# Reshaping a minibinder against Pseudomonas Immunity protein 50

The starting design is a helical minibinder of 91 residues that meets its target, Immunity protein 50 from Pseudomonas, mainly through its first and third helices.

Target sequence: MKHWNELDGSIFLSKIFSYPVEIGKIALFSFTIENDQPSISMDFDIPEFPDNLPEKWKSTEYNMCRTGITCNDIKDLKILNLPVHEVFTVQINRENDYFTFEAISDSASIKFNTKFISITEPTVYINGPDDYYFK

Starting binder: RRRRRRYSRSLAKMILFRLLDALFANTFDPDSFDDEVYEDMRELLDLLEENGISFREFFSDYLSYQSDFLDDEEIEIIEEIMEIMEEEVEQ

The predicted pose of the binder on its target:
């Protein structure tokens, strides 16, 4: 898969971006496993910033865009070297009946298979210049 | 007794997202929805009922979260269409 817009739930992402947003680098904020579902949820920043902002957001000079994924019916979760303060590069591949997810950084990795995957609604916020992760 | 693991709230939200994608793709015209969209609606209603969740409460909670993306007119149209779909599926 090439773009976040290909995932279920991408309608709000598509309202605030006038172009397809490529799957690539993320700054991971949270990773949650609900073992008995089984499910994984992740919140993260993307390096792109919306070019088609909702009217309510225009009055403030936001500079960061956060989104996330929710994965259901996951299998074969492998985590190496979390937590880290590193940027991950994400790849998502569609198989016949499931998706493969990989997030790889310099020292860490998150890998699993999932039957269902959706993207969450994006938000924007202000981060200071010392905390900007995508250079 | 422990319930079988085929129902989850995150799955319900995923199905709702597919329904919303269909609304926007079809310019909010429920007459243009195919059978797959109505099958998704039935699956969502069944899943919520099995978990003791009112569709109206689930949907209202979702829309309140999305108020930054949608104006009042869009929210009213989405609510009306989802209500129509709920009624048609429950028949």

On the binder's first helix, L11 and M14 lie against target F116, while F17, R18 and D21 face the target's D8–G9 loop. From the third helix, binder Y62, Q66 and F69 gather around target F12, and binder D68 and F69 meet target W57. Salt bridges join binder K13 to target E121 and binder E74 to target K15.

All structures and outcomes here come from computer prediction, with nothing measured in a laboratory. Each trial makes changes to the baseline, the best binder so far, and is compared with it.

## Trial 1: M14H

Binder M14, in the first helix, rests against target F116. How does a histidine fare there?

Result: The design ranks higher, and M14H joins the baseline. H14 keeps the contact with target F116, also touches D8, I117 and S118, and hydrogen bonds to D8. Binder R18 gains a salt bridge to target D8. A ring with polar nitrogens probably suits this partly polar surface better than methionine does.

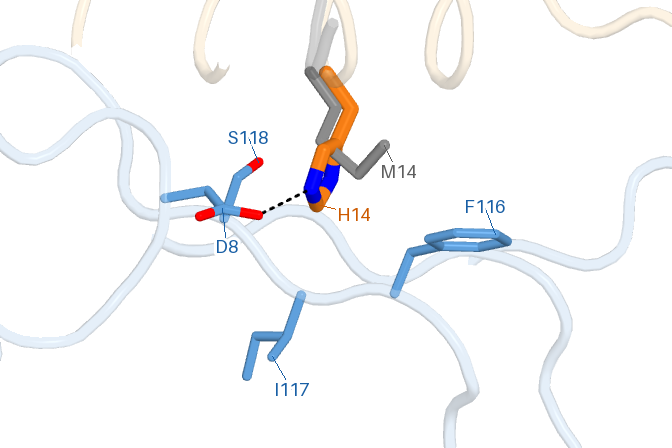
M14H with target D8, F116, I117 and S118, showing the old side chain in gray, the new one in orange and target residues in blue. Only one of the repeated predictions is pictured each time, with dashes for its possible hydrogen bonds; the text follows the consensus of the predictions, so the two can differ.

## Trial 2: D68F

Binder D68, in the third helix, forms a salt bridge with target K56 and both touches and hydrogen bonds to W57. What happens with phenylalanine?

Result: The change is computed to be unfavorable, and the binder can no longer be placed reliably. Phenylalanine gives up both polar interactions, and its large, rigid ring may fit too poorly to compensate.

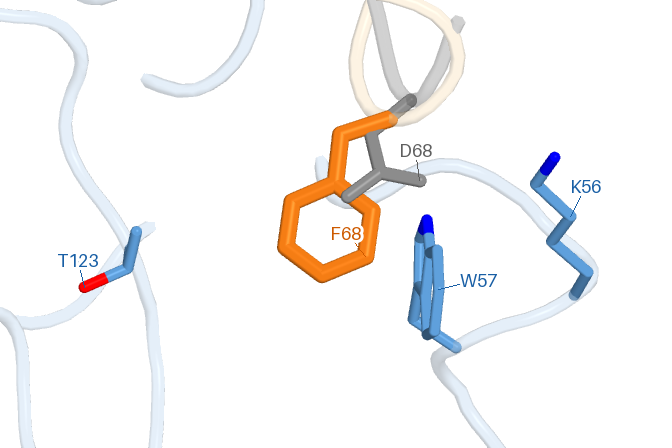
D68F with target K56, W57 and T123.

## Trial 3: R5F

Binder R5 sits in a loop near the start of the chain, without lasting contact with the target. Does an aromatic ring here matter?

Result: The change is predicted to be neutral and is not kept. F5 also fails to engage the target, which likely explains the outcome.

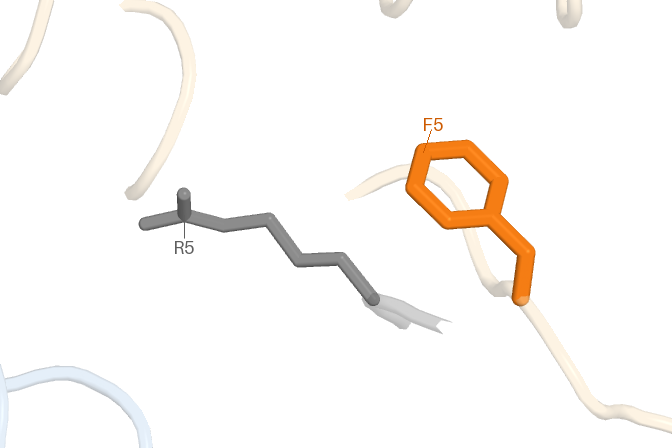
R5F, with the old binder laid onto the new pose and no target residue near enough to draw.

## Trial 4: D21L and D68Y

Binder D21, in the first helix, hydrogen bonds to the backbone of target G9 and touches I11, but lies near the like charge of D8. Binder D68 holds target K56 and W57. What follows when leucine and tyrosine replace these acids?

Result: The design ranks far lower, and its position on the target becomes uncertain. Leucine cannot make the backbone hydrogen bond, and tyrosine may share phenylalanine's difficulty at position 68. The trial does not separate these possible costs.

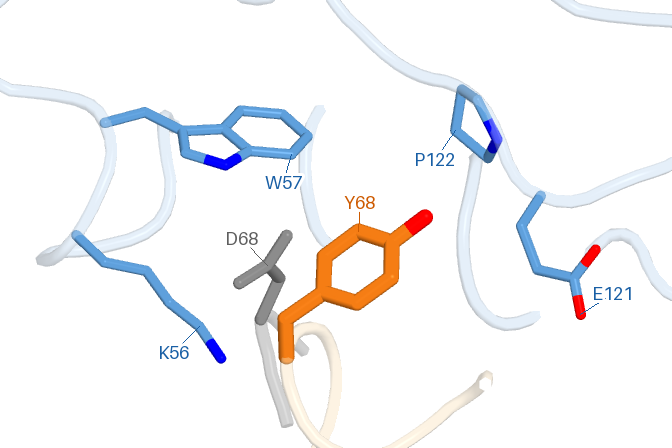
D68Y with target K56, W57, E121 and P122.

## Trial 5: S10L

Binder S10, early in the first helix, hydrogen bonds to target N72. How does a nonpolar leucine compare?

Result: The ranking is about the same, so serine stays. L10 leans on target T70 instead, and binder R18 loses its salt bridge to target D8. The new packing may roughly offset the lost polar contacts.

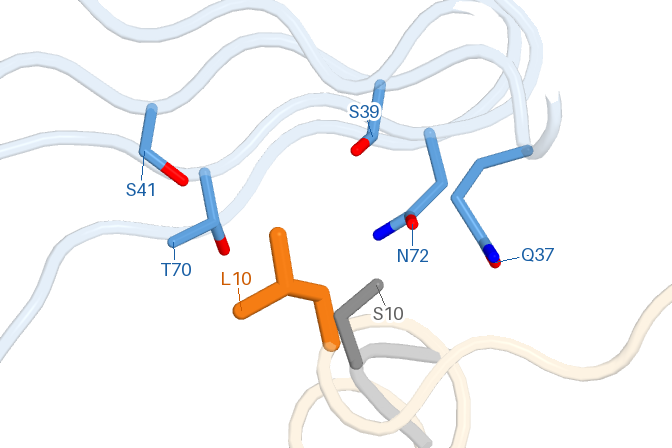
S10L with target Q37, S39, S41, T70 and N72.

## Trial 6: R5M

Binder R5 has no settled partner on the target. What does a flexible, uncharged methionine do in this loop?

Result: The design ranks level with the baseline, which keeps R5. M5 finds no partner either, suggesting that this position contributes little to the interface.

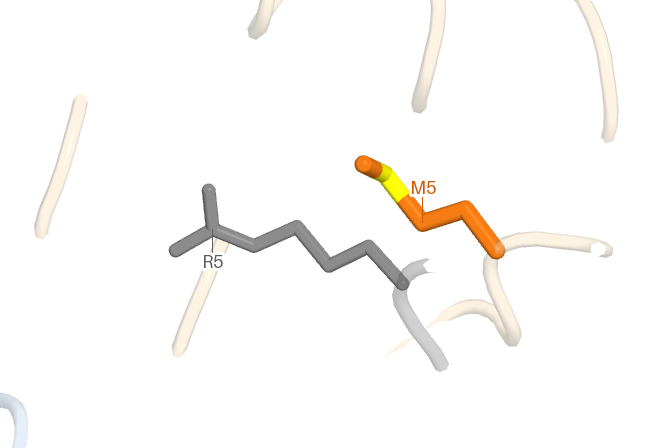
R5M, with the old binder superimposed on the new pose and no target residue within drawing range.

## Trial 7: S10K and D21E

Binder S10 hydrogen bonds to target N72, and binder D21 to the backbone of target G9, near D8 and I11. What comes of two longer, charged side chains?

Result: The pair is predicted to be deleterious, and no trustworthy arrangement of the complex emerges. Glutamate keeps the charge but may overshoot the backbone hydrogen bond. The lysine could also be responsible.

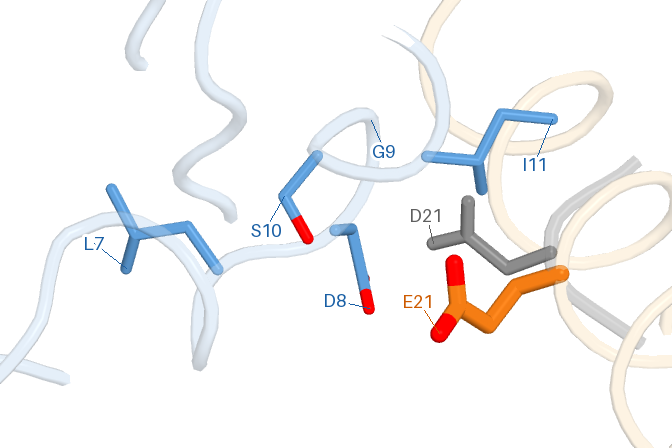
D21E with target L7, D8, G9, S10 and I11.

## Trial 8: L11E and S67K

Binder L11 lies against target F116, while binder S67, in the third helix, only grazes target K56. How does the design respond to a charge at each position?

Result: It ranks far lower and has no dependable placement. Glutamate is a poor partner for the nonpolar ring of target F116, and lysine could be repelled by target K56. Either or both may explain the drop.

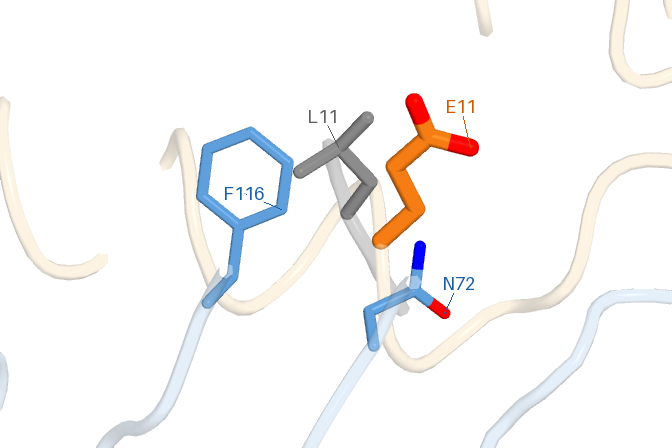
L11E with target N72 and F116.

## Trial 9: F17Y and Q66F

Binder F17, in the first helix, touches target G9 and S118. Binder Q66, in the third, touches target F12 and E121 and hydrogen bonds to the latter. What if the first gains a hydroxyl and the second becomes aromatic?

Result: The pair is computed to be favorable, and both changes enter the baseline. Y17 contacts target G9, F12 and E121 and supplies a hydrogen bond to E121. F66 sits against target F12, and binder L11 now also reaches target N72. The two positions appear to trade duties, preserving a polar partner for the glutamate while surrounding target F12 with rings, though neither change is tested alone.

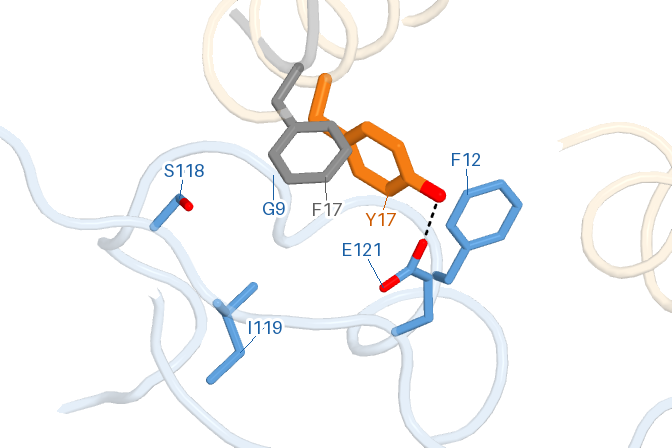
F17Y with target G9, F12, S118, I119 and E121.

## Trial 10: R6H and R18Y

Binder R6, in the opening loop, forms a salt bridge with target D36, as binder R18 in the first helix does with target D8. How do histidine and tyrosine serve in their places?

Result: The design ranks lower. H6 only brushes target D36 and Q37, and Y18 touches target D8 without pairing charges. Target N72 also loses its hydrogen bond to binder S8 and its contact with binder L11. A loosened opening loop is a plausible cause, but the tyrosine may contribute.

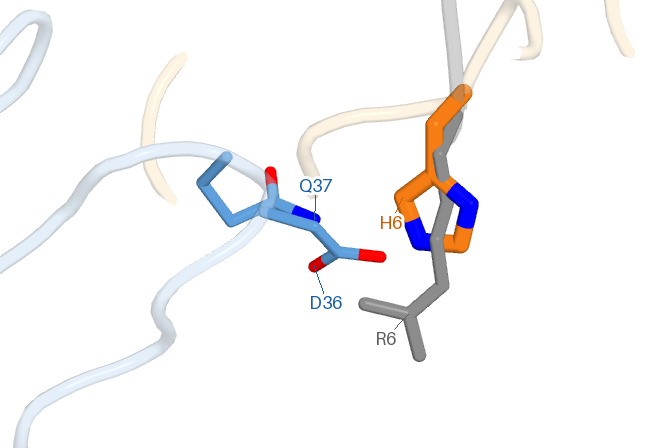
R6H with target D36 and Q37.

## Trial 11: D21L

Binder D21 touches target G9 and hydrogen bonds to its backbone, still close to the negative charge of D8. What does leucine do as the only change?

Result: It is predicted to be deleterious. L21 rests on target I11, the backbone hydrogen bond is gone, and binder D68 loses its hydrogen bond to target W57. The aspartate's hold on the backbone seems worth more than relief from charge repulsion.

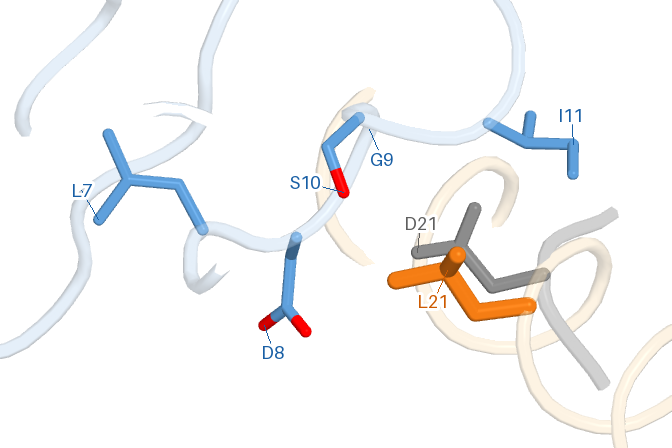
D21L with target L7, D8, G9, S10 and I11.

## Trial 12: Y17R

Binder Y17 lies among target G9, F12 and E121, hydrogen bonding to the last. How does a positively charged arginine compare?

Result: The change is predicted to be neutral, and Y17 stays. R17 touches target G9 and T120, hydrogen bonds to S118 and the I119 backbone, and forms a salt bridge with E121. Binder R6, H14 and Y62 gain hydrogen bonds to target Q37, S118 and E121, respectively. However, binder K13 loses its bridge to target E121, and position 17 leaves target F12, so gains and losses may cancel.

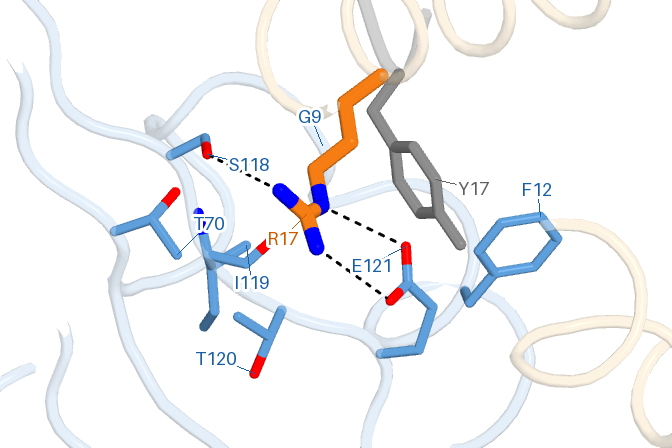
Y17R with target G9, F12, T70, S118, I119, T120 and E121.

## Trial 13: L70I

Binder L70, in the loop after the third helix, touches target K15. What is the effect of its isomer, isoleucine?

Result: The ranking hardly moves, and leucine is retained. I70 has no persistent target contact. Elsewhere, target N72 trades its hydrogen bond with binder S8 for a backbone hydrogen bond with binder L11, and binder H14 gains one to target S118. The contact at position 70 appears minor or easily offset.

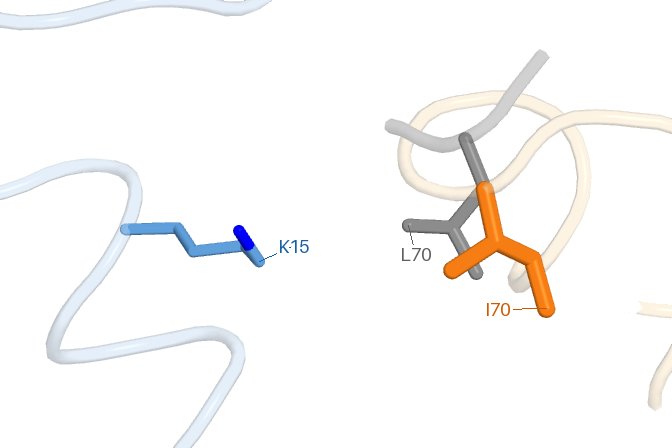
L70I with target K15.

## Trial 14: F69M

Binder F69, in the third helix, sits in a hydrophobic patch formed by target F12, I16 and W57. What happens when methionine replaces the ring?

Result: The design ranks about the same, leaving F69 in the baseline. M69 covers the same patch and reaches target P54, so a flexible nonpolar chain seems an adequate substitute. Elsewhere, binder L11 and F24 part from target N72 and K15, respectively, and binder R18 loses its bridge to target D8.

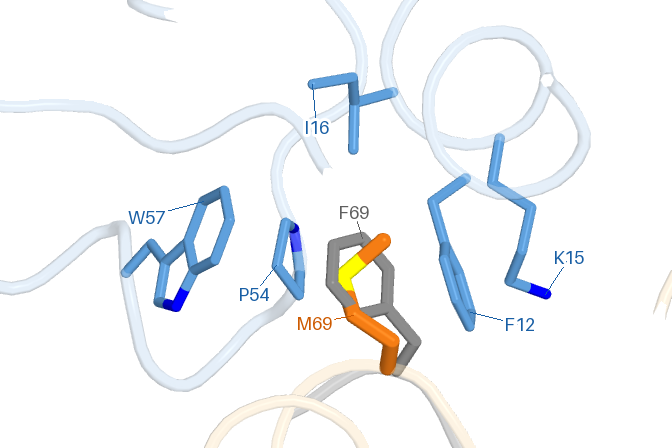
F69M with target F12, K15, I16, P54 and W57.

## Trial 15: R18A and D68V

Binder R18 pairs with the charge of target D8, while binder D68 touches and hydrogen bonds to target W57. How do two small nonpolar residues fare?

Result: Together they are predicted to be beneficial, and both are carried forward. A18 still touches target D8, and V68 nestles against target P54, K56 and W57. Compact valine may suit a nonpolar surface where aromatic rings are too bulky, although its share of the gain cannot be separated from alanine's. The salt bridge at position 18 appears dispensable in this combination.

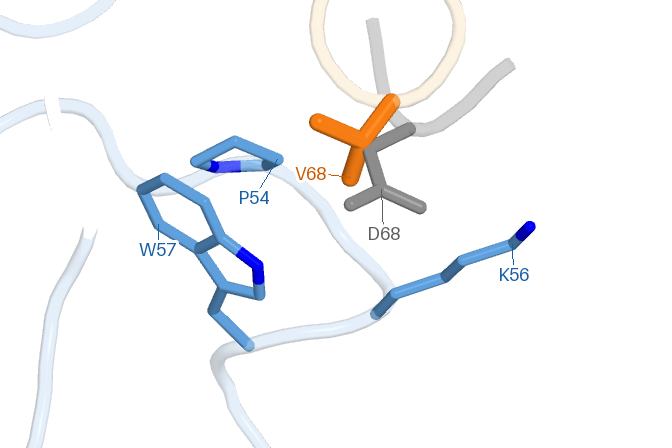
D68V with target P54, K56 and W57.

## Trial 16: K13F and Y17W

In the first helix, binder K13 forms a salt bridge with target E121. Binder Y17 hydrogen bonds to the same glutamate and touches target G9 and F12. What do phenylalanine and tryptophan do here?

Result: The pair is computed to be strongly unfavorable, leaving the binder's placement unresolved. Replacing both polar partners of target E121 may strand its charge among bulky rings, or tryptophan may simply not fit.

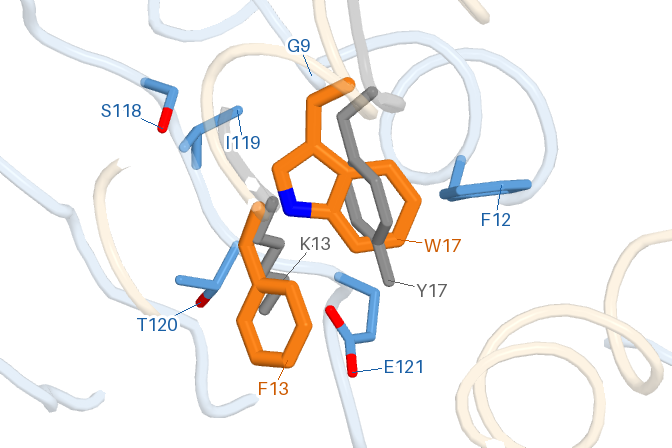
Y17W and K13F with target G9, F12, S118, I119, T120 and E121.

## Trial 17: I15L

Binder I15 belongs to the first helix but makes no sustained contact with the target. Does a switch to leucine matter?

Result: The design ranks lower. L15 does not engage the target either, so the contacts do not explain the outcome. Packing within the binder may be disturbed.

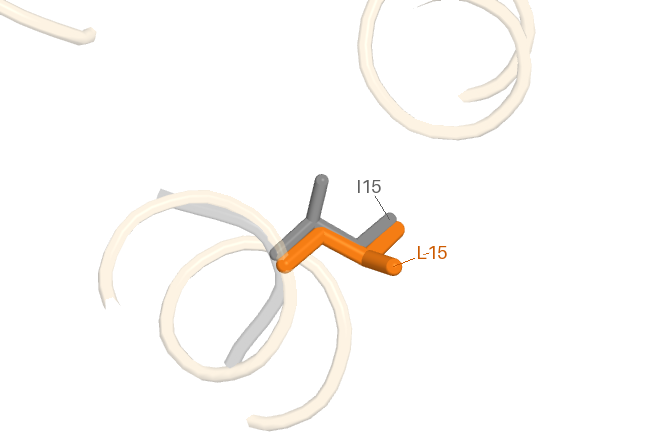
I15L, with no target residue close enough to draw.

## Trial 18: M85L

Binder M85, in the fourth helix, has no regular contact with the target. What does leucine do at this position?

Result: The change is computed to be favorable and joins the baseline. L85 also stays out of the interface, so target contacts offer no explanation. Leucine might steady the binder's own fold.

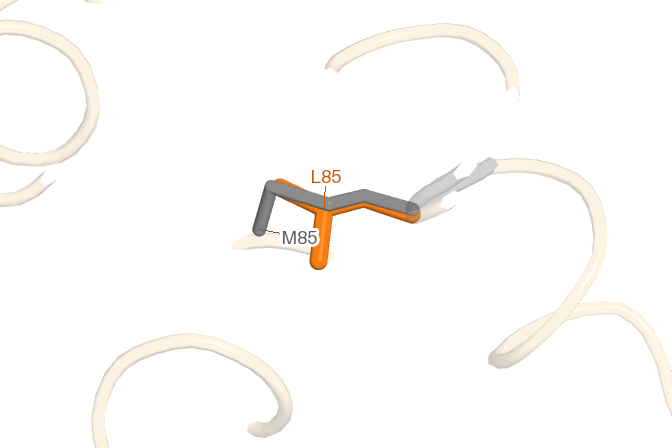
M85L, with no target residue near enough to show.

## Trial 19: A25I

Binder A25, in the first helix, lacks any stable target contact. How does the larger, branched isoleucine fare?

Result: The design ranks far lower. I25 gains no target partner, and binder V68 loses contact with target K56. The added bulk may shift the binder's helices, though the contacts alone hardly account for so large a drop.

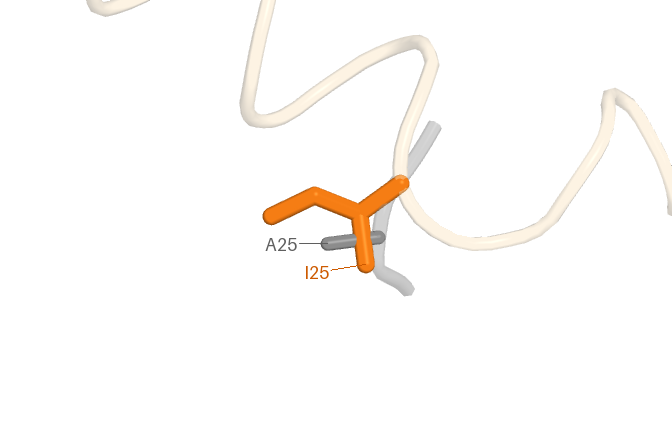
A25I, with no target residue within drawing range.

## The final design

The best design is the baseline from trial 18, which carries M14H, F17Y, R18A, Q66F, D68V and M85L. It ranks far higher than the starting design, and its interface is predicted with confidence.

Final binder: RRRRRRYSRSLAKHILYALLDALFANTFDPDSFDDEVYEDMRELLDLLEENGISFREFFSDYLSYFSVFLDDEEIEIIEEIMEILEEEVEQ

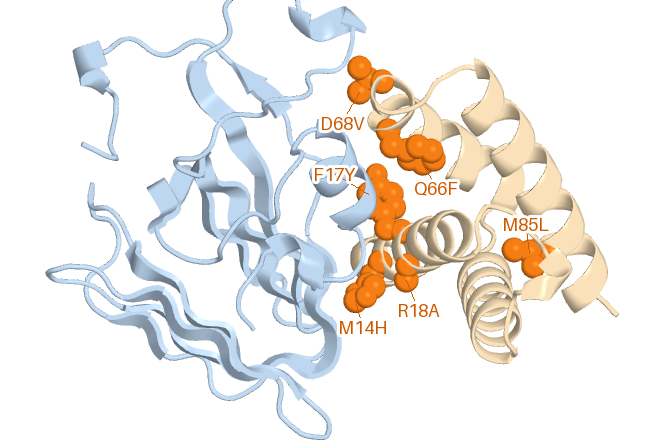
The whole final complex, with the target in pale blue, the binder in pale orange and side chains that differ from the start as orange spheres.

## What this target wants from a binder

Along the binder's first helix, the predictions favor a mix of packing and hydrogen bonding. Nonpolar L11 covers target F116, and binder H14 spans that ring and target D8. Binder K13 and Y17 provide polar partners for target E121, with arginine about as good at position 17. A short aspartate at binder position 21 holds the backbone of target G9 and I11 and is preferred to leucine despite the nearby negative charge.

Around target F12, I16 and W57, the predictions favor nonpolar binder side chains of suitable size: phenylalanine at 66, compact valine at 68, and phenylalanine or methionine at 69. Support for F66 comes only together with Y17, and for V68 only together with A18. Binder positions 5, 10 and 70 tolerate the single changes tried.

The predictions disfavor aromatic rings at binder position 68, as well as the paired changes that put charges at 11 and 67, longer charged residues at 10 and 21, bulky rings at 13 and 17, or rings in place of the arginines at 6 and 18. Positions outside the interface matter too: the predictions favor leucine at binder position 85, keeping isoleucine at 15, and keeping a small alanine at 25.